# Shaping a nanobody against a PqqD family protein

The nanobody in this tutorial covers a surface where a loop and an exposed strand lie beside a helix rich in aromatic and acidic side chains. That surface belongs to a PqqD family protein from an Oscillospiraceae bacterium. All structures and binding outcomes here are computer predictions, not measurements.

Target sequence: MKLKYEFTVREIMGEYALVPMGESALRLNGMIITNAVGALLCEKLREEAETDELVQAVLDEFEIDEETAKHDVGEFISYLRSAQLLTE

Starting nanobody: QVQLVESGGGLVQPGGSLRLSCAASGFTFSSYTMAWFRQAPGKEREGVSWLEIDNGAETYVDSVKDRFTISRHNANNTVYLQMNMLKPEDTAIYYCAAIYTNPNFRNPIAVIYWGQGTQVTVSS

Predicted complex (target, then binder):
């Protein structure tokens, strides 16, 4: 799975804005607002990635247990799918 | 594709009224917020009013409270902004926005979709 659009990531006061860039700015008139975990996942999803790879990235970067990381990653992916932001 | 199309802008005298419309399509969400933003010349885009679609809650910034009314059509995805007692400081490009938020998980995320904007000019 991979993000459908290209984004520039900006950190603003502890929040992260993903702003469409290049040709993606012509196709998506919008943006994504998320936290540090969501920004990490979106960076990994610039290229093709599987759920297990995403969970491991969260475990490597943040102090959370594996069960919580699996749950949070799964919910984030489900949200991106419902928002039509993923290519599979 | 999510698409938002604003209409109803124009030139009006101080004290006049305008009704903006936003036709929304391409939504598959069960819970979202429709909002109006505006951007005056040389200023940043700012929120004006928003409507939570699932519960009908309406919110207004203080500067437009009691002058502007957000509403929606029962039968379609059209949202309105009734603007009364317009002032020169209300002059701006008005943008419709759809905000899809999932506040119930540890990693909150919001996606904001914008319309193209409609010009409102309040001038004598």
């Amino acid at each position: 799975m991979k993000l459908k659009y290209e984004f520039t990531v900006r950190e603003i006061m502890g929040e992260y804005a993903l702003v469409p860039m290049g040709e993606s700015a012509l196709r998506l008139n919008g943006m994504i607002i998320t936290n540090a975990v969501g920004a990490l996942l979106c960076e990994k999803l610039r290229e093709e990635a599987e759920t297990d790879e995403l969970v491991q990235a969260v475990l490597d970067e943040f102090e959370i247990d594996e069960e919580t990381a699996k749950h949070d990653v799964g919910e984030f992916i489900s949200y991106l799918r419902s928002a039509q932001l993923l290519t599979e | 594709q999510v698409q938002l199309v604003e209409s109803g802008g124009g030139l009006v005298q101080p004290g006049g009224s305008l009704r903006l419309s936003c036709a929304a399509s391409g939504f598959t969400f069960s819970s979202y917020t429709m909002a109006w933003f505006r951007q005056a010349p040389g200023k940043e885009r700012e929120g004006v009013s928003w409507l939570e679609i699932d519960n009908g809650a309406e919110t207004y910034v203080d500067s437009v409270k009691d002058r502007f009314t957000i509403s929606r059509h029962n039968a379609n995805n059209t949202v309105y902004l009734q603007m009364n007692m317009l002032k020169p400081e209300d002059t701006a490009i008005y943008y419709c926005a759809a905000i899809y938020t999932n506040p119930n998980f540890r990693n909150p995320i919001a996606v904001i979709y914008w319309g193209q904007g409609t010009q409102v000019t309040v001038s004598s």

Numbering runs sequentially along each chain and follows no antibody scheme. At the start, the binder's CDR3 loop makes most of the contacts, pairing with the target's strand at Met31 and Ile33 and lying against its helix from Asp72 to Ala83. Each variant is built on, and compared with, the best design so far, called the working design.

## p.Phe29Leu

The binder's Phe29, in CDR1, rests against target Ala83. What happens when it becomes leucine, still hydrophobic but smaller?

The calculation disfavors the variant. No reliable binding pose emerges, so any explanation is tentative, but leucine may fill the ring's space poorly.

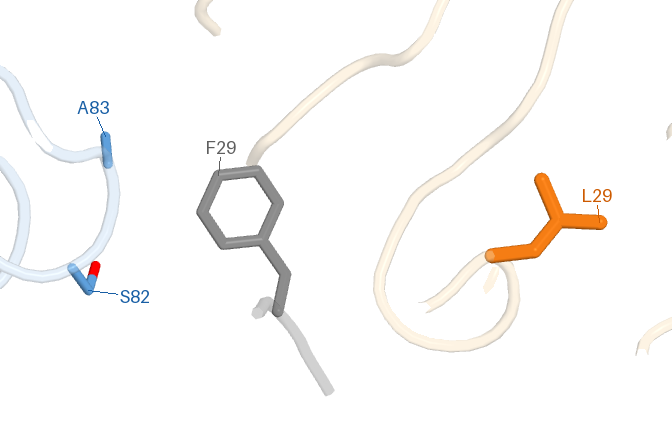
The p.Phe29Leu variant is overlaid on the earlier design's pose near target Ser82 and Ala83, with the old side chain gray, the new one orange and target residues blue. In every panel, a dashed line is a polar contact in that particular model; only those that persist from model to model count as bonds in the text.

## p.Asn102Gln, p.Asn107Ser, p.Pro108Leu and p.Ile109Thr

In CDR3, Asn102 touches target Tyr79, while Asn107 hydrogen-bonds to target Asn35 and Asp72 and touches Val37. The Pro108 backbone bonds to target Thr34, and Ile109 sits among target Ile32, Thr34, Phe76 and Tyr79. How do glutamine, serine, leucine and threonine, respectively, fare here?

Together they are disfavored, and the binder cannot be placed with confidence. Serine may fall short of its partners, and threonine brings a hydroxyl into a largely nonpolar site, but no single substitution can be blamed.

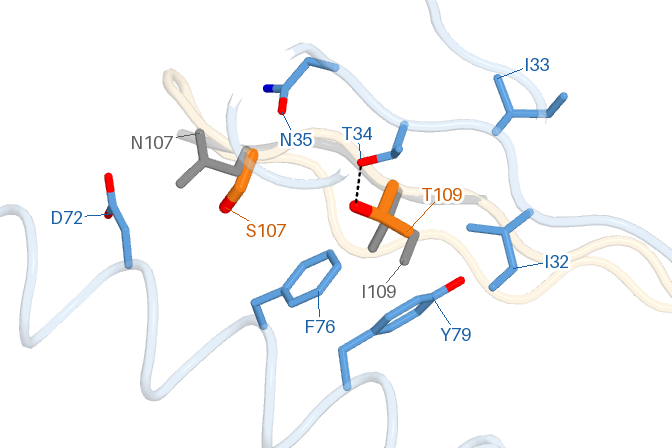
Binder p.Ile109Thr and p.Asn107Ser appear with target residues including Asn35, Asp72, Phe76 and Tyr79.

## p.Phe29Ser

What if the binder's Phe29, the neighbor of target Ala83, becomes a small, polar serine?

Serine is disfavored and leaves the pose uncertain. Taken with the leucine result, this suggests that the ring helps, either by touching the target or by supporting CDR1.

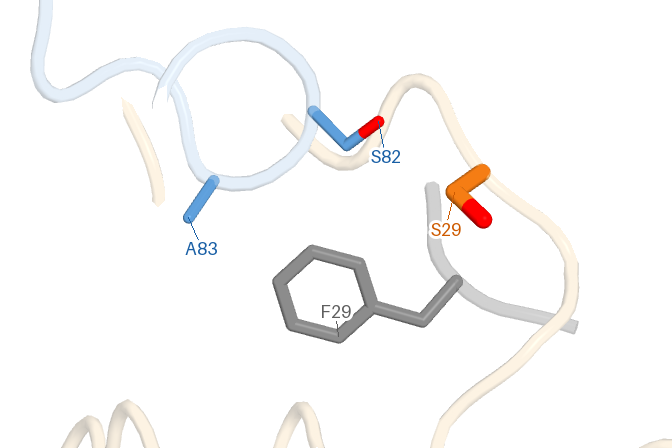
Binder p.Phe29Ser is shown beside target Ser82 and Ala83.

## p.Phe29Trp, p.Asn102His, p.Pro108Leu and p.Ile109Leu

Bulkier residues replace binder Phe29 and Asn102, which touch target Ala83 and Tyr79. Leucines replace Pro108, bonded to target Thr34, and Ile109, nestled against target Phe76 and its neighbors. How does this combination compare?

The calculation disfavors it and gives no dependable contacts. Proline restricts the backbone, so losing it may loosen CDR3, although the other substitutions could matter as much.

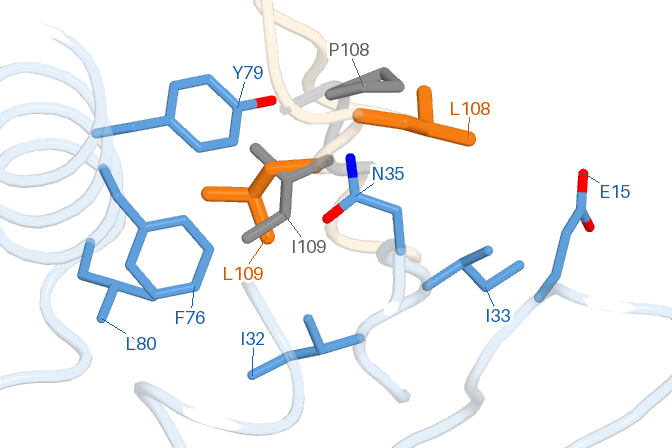
Binder p.Ile109Leu and p.Pro108Leu appear with target residues including Ile32, Phe76 and Tyr79.

## p.Asn102Asp, p.Pro108Leu, p.Ile109Leu and p.Ile112Leu

The same two leucines, near target Thr34 and Phe76, now accompany an acid at binder position 102, beside target Tyr79. Another leucine replaces Ile112, whose backbone pairs with target Met31. Does this set help or hurt?

It is disfavored, with no trustworthy pose. Isoleucine branches close to the backbone and suits extended strands, so trading two isoleucines and a proline for leucines may unsettle the loop.

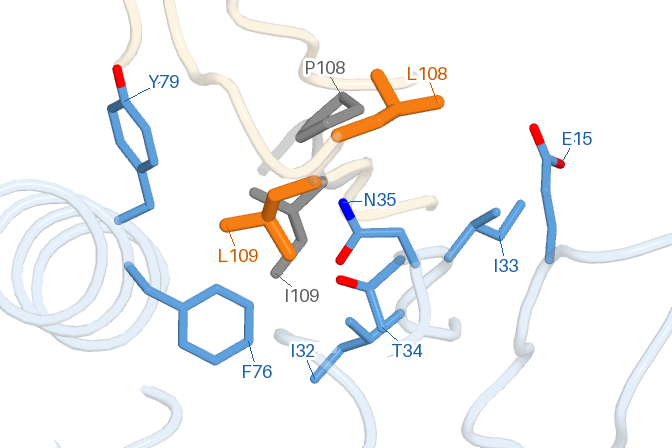
Binder p.Ile109Leu and p.Pro108Leu are drawn near target residues including Ile33, Thr34 and Phe76.

## p.Asn102Ala

The binder's Asn102 leans on the ring of target Tyr79. What follows when its side chain is trimmed to a methyl group?

The calculation favors alanine, which joins the working design. Ala102 still touches Tyr79. Elsewhere, binder Phe105 gains contact with target Glu75 and Tyr79, and binder Asn107 settles against target Asn35. A small nonpolar group probably suits the ring and lets the neighboring loop draw closer.

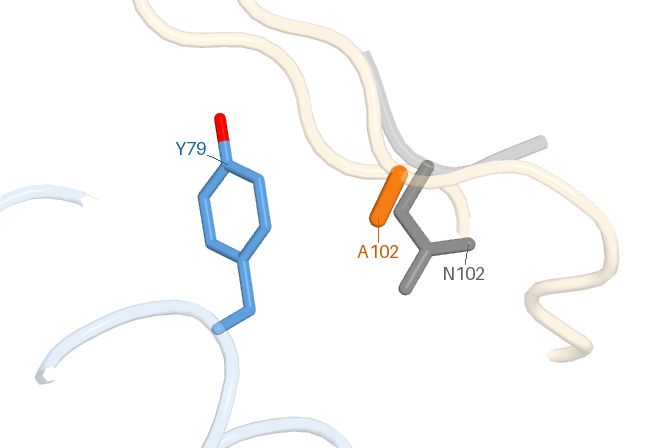
Binder p.Asn102Ala is shown with target Tyr79.

## p.Tyr100Arg and p.Tyr113Lys

In CDR3, Tyr100 covers target Tyr79, Ser82 and Ala83, hydrogen-bonding to the first two. Binder Tyr113 touches target Leu28 and bonds to the Ala83 backbone. What do two positively charged side chains do in their place?

They are strongly disfavored, and no convincing complex is predicted. Flexible, charged chains are probably poor replacements for flat rings on these partly nonpolar patches, though the two effects cannot be separated.

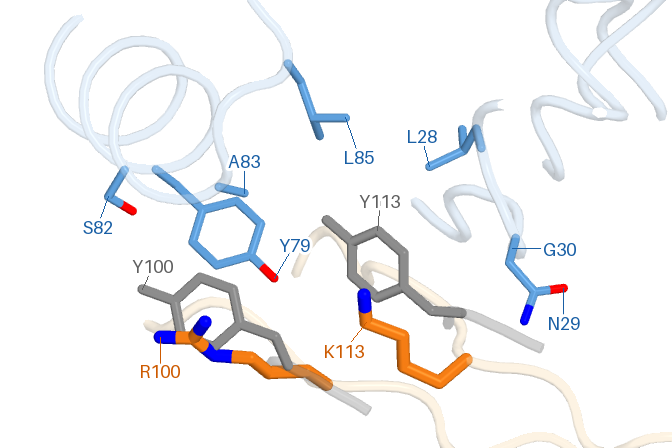
Binder p.Tyr100Arg and p.Tyr113Lys appear with target residues including Leu28, Tyr79, Ser82 and Ala83.

## p.Ser31Asp and p.Thr101Ala

The binder's Ser31, in CDR1, has no lasting contact with the target, and Thr101, in CDR3, only grazes target Tyr79. Do aspartate and alanine make a difference?

The pair is favored and carried forward. Asp31 still lacks a steady partner and Ala101 still only brushes Tyr79, so the contacts do not explain the gain.

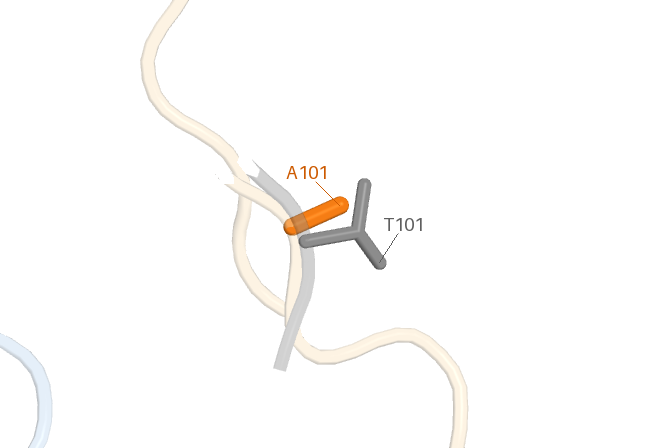
Binder p.Thr101Ala is shown with no target residue near enough to draw.

## p.Phe105Leu and p.Pro108Ile

In the working design, Phe105 lies against target Glu75, and the Pro108 backbone bonds to target Thr34. How do two branched aliphatic residues perform there?

The calculation strongly disfavors them. Leu105 touches target Glu75 and Tyr79, while Ile108 trades the Thr34 bond for contact with target Phe76 and Tyr79. Binder Arg106 and Asn107 gain backbone hydrogen bonds, but Tyr100 loses its hold on target Tyr79 and its bond to Ser82. The loop appears to rearrange at the expense of more valuable contacts.

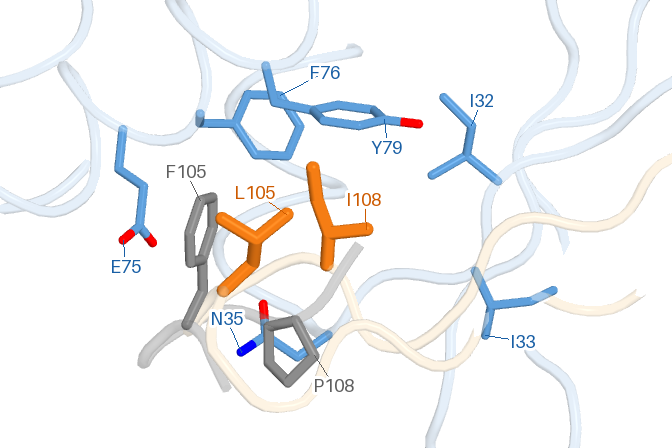
Binder p.Pro108Ile and p.Phe105Leu appear with target residues including Glu75, Phe76 and Tyr79.

## p.Glu58Ala

The binder's Glu58, in CDR2, has no regular partner on the target. Does removing its charge matter?

The calculation is essentially indifferent, and the working design keeps glutamate. Alanine finds no partner either, as expected for a position outside the interface.

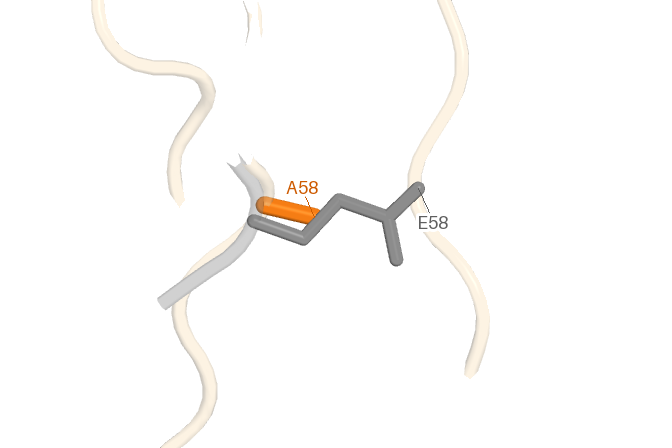
Binder p.Glu58Ala is shown with no target residue within drawing range.

## p.Glu52Arg, p.Asn104Gly, p.Phe105Leu and p.Ile109Val

Neither Glu52 in CDR2 nor Asn104 in CDR3 consistently touches the target. Binder Phe105 meets target Glu75, and Ile109 sits among target Ile32, Thr34, Phe76 and Tyr79. What comes of a charge reversal, a glycine and two smaller hydrophobic residues?

This variant is favored, and all four substitutions enter the working design. Leu105 keeps the Glu75 contact, Val109 keeps all its neighbors except Ile32, and binder Arg106 leaves target Thr68. Arg52 and Gly104 make no steady contact. With nothing gained at the interface, the cause is unclear; charge or loop shape may contribute. Since leucine is tolerated at 105, p.Pro108Ile becomes the likelier cause of the earlier setback.

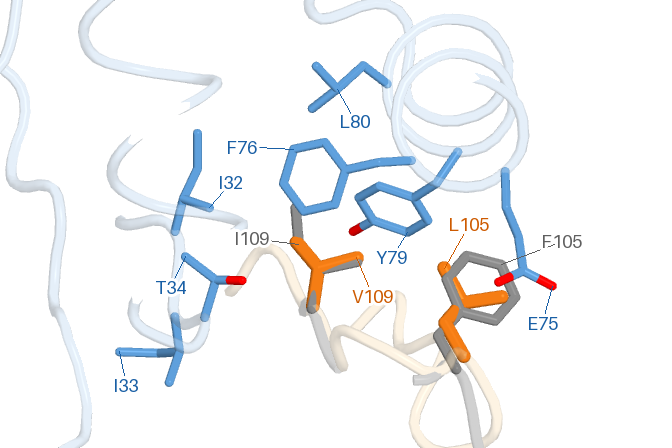
Binder p.Ile109Val and p.Phe105Leu appear with target residues including Thr34, Glu75, Phe76 and Tyr79.

## p.Val109Arg and p.Val111Leu

Binder Val109 touches target Thr34, Phe76 and Tyr79, while Val111 touches target Ile32 and bonds through its backbone to Tyr79. What happens when both side chains grow and one takes a charge?

The variant is strongly disfavored, and its placement is unresolved. Burying arginine among nonpolar groups is probably costly, and leucine may add crowding.

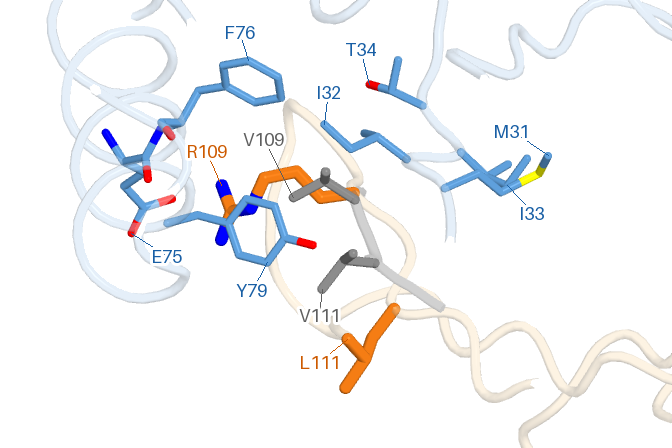
Binder p.Val109Arg and p.Val111Leu appear with target residues including Ile32, Thr34, Phe76 and Tyr79.

## p.Tyr100Phe and p.Ile112His

Binder Tyr100 lies along the target helix and hydrogen-bonds to its Ser82. Binder Ile112 both pairs with and rests against target Met31. What is the effect of removing the tyrosine hydroxyl and putting an imidazole at 112?

The calculation disfavors this by a wide margin and yields no reliable pose. Losing the Ser82 bond, placing a polar ring against methionine, or both could be responsible.

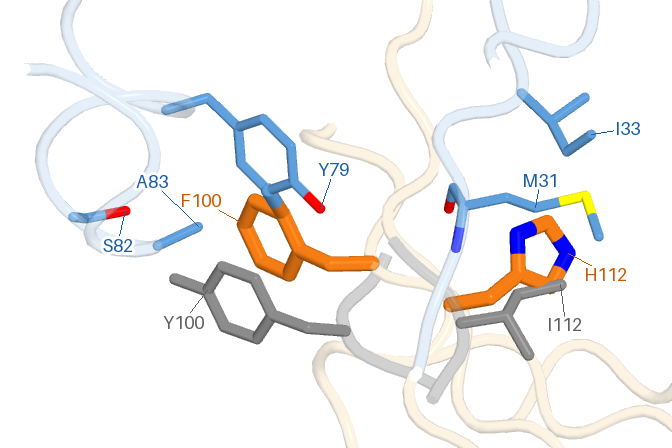
Binder p.Ile112His and p.Tyr100Phe appear with target residues including Met31, Tyr79 and Ser82.

## p.Tyr100Asn, p.Leu105Phe, p.Pro108Ile and p.Ala110Val

Binder Tyr100 spans target Tyr79, Ser82 and Ala83, and Leu105 meets target Glu75. The backbones of Pro108 and Ala110 bond to target Thr34 and Ile33. How does the loop respond to less bulk at 100 and more at the other three?

The combination is strongly disfavored, with no clear binding arrangement. Phe105 served in earlier working designs, so suspicion falls on the lost tyrosine, the lost proline or the larger residue at 110.

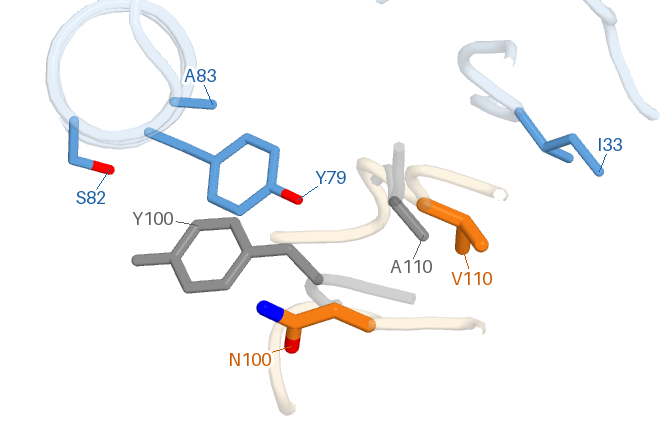
Binder p.Ala110Val and p.Tyr100Asn appear with target Ile33, Tyr79, Ser82 and Ala83.

## p.Tyr113Phe

The binder's Tyr113 now simply rests on target Leu28. Does its hydroxyl count for anything?

Apparently so, because phenylalanine is disfavored. The ring still meets Leu28, so the contacts offer no direct explanation. The tyrosine's earlier bond to the backbone of target Ala83 hints at a polar role that phenylalanine cannot fill.

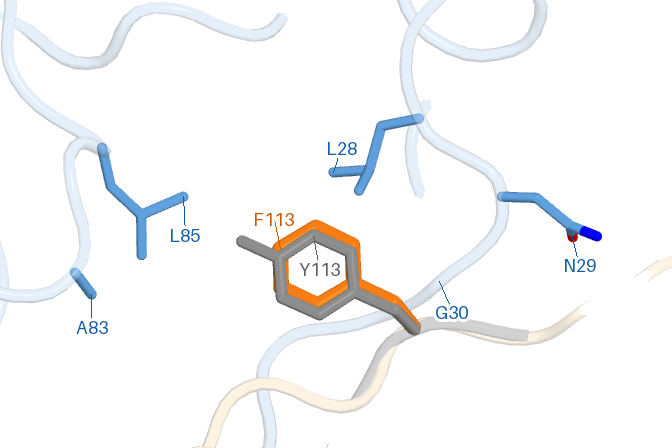
Binder p.Tyr113Phe appears with target residues including Leu28, Asn29 and Ala83.

## p.Val109Met

Binder Val109 occupies the site lined by target Thr34, Phe76 and Tyr79. How does a longer, flexible hydrophobic side chain fit?

Methionine is strongly disfavored. It keeps those neighbors and also reaches target Ile32 and Leu80, but binder Tyr100 loses its hydrogen bond to target Ser82. The extra length may shift the loop, a reminder that more contact need not mean better predicted binding.

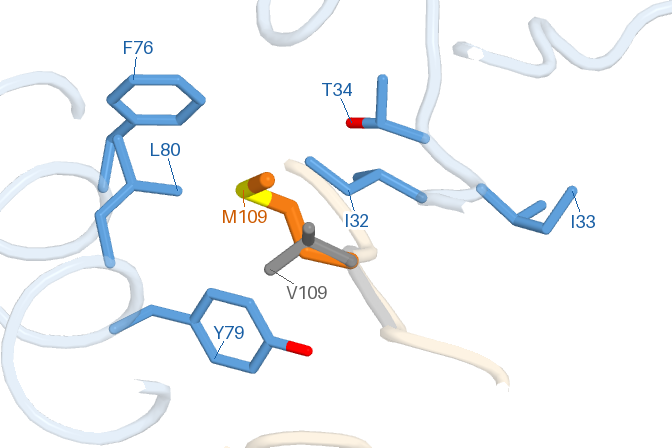
Binder p.Val109Met appears with target residues including Ile32, Phe76, Tyr79 and Leu80.

## The resulting design

The best design overall carries p.Ser31Asp, p.Glu52Arg, p.Thr101Ala, p.Asn102Ala, p.Asn104Gly, p.Phe105Leu and p.Ile109Val. The calculation strongly favors it over the starting nanobody, and its interface is predicted with moderate confidence.

Final sequence: QVQLVESGGGLVQPGGSLRLSCAASGFTFSDYTMAWFRQAPGKEREGVSWLRIDNGAETYVDSVKDRFTISRHNANNTVYLQMNMLKPEDTAIYYCAAIYAAPGLRNPVAVIYWGQGTQVTVSS

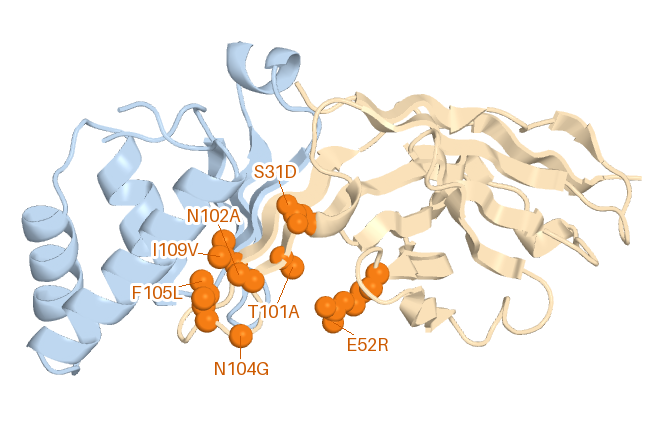
The whole final complex shows the target in pale blue, the binder in pale orange and the side chains that differ from the start as orange spheres.

## What this target wants from a binder

The predictions favor a CDR3 that runs alongside the target's strand. Binder Ala110, Ile112 and framework Trp114 pair backbone to backbone with target Ile33, Met31 and Asn29. Binder Pro108 adds a bond to target Thr34, and every variant replacing it is disfavored, though none tests it alone.

Against the helix, the predictions favor tyrosine at binder position 100, reaching target Tyr79 and Ser82, and a small alanine at 102. Position 109 suits a compact hydrophobic residue, valine or isoleucine, while 105 accepts leucine or phenylalanine. Polar contacts complete the site: binder Arg106 forms a salt bridge with target Asp72, and Asn107 hydrogen-bonds to target Asn35. Beside target Leu28, tyrosine is preferred to phenylalanine at binder position 113.

The predictions argue against long or charged side chains at binder position 109, against replacing Tyr100 or Tyr113, and against shrinking Phe29, although that residue makes no steady target contact in the final design. Added bulk is disfavored where it costs Tyr100 its hydrogen bonds.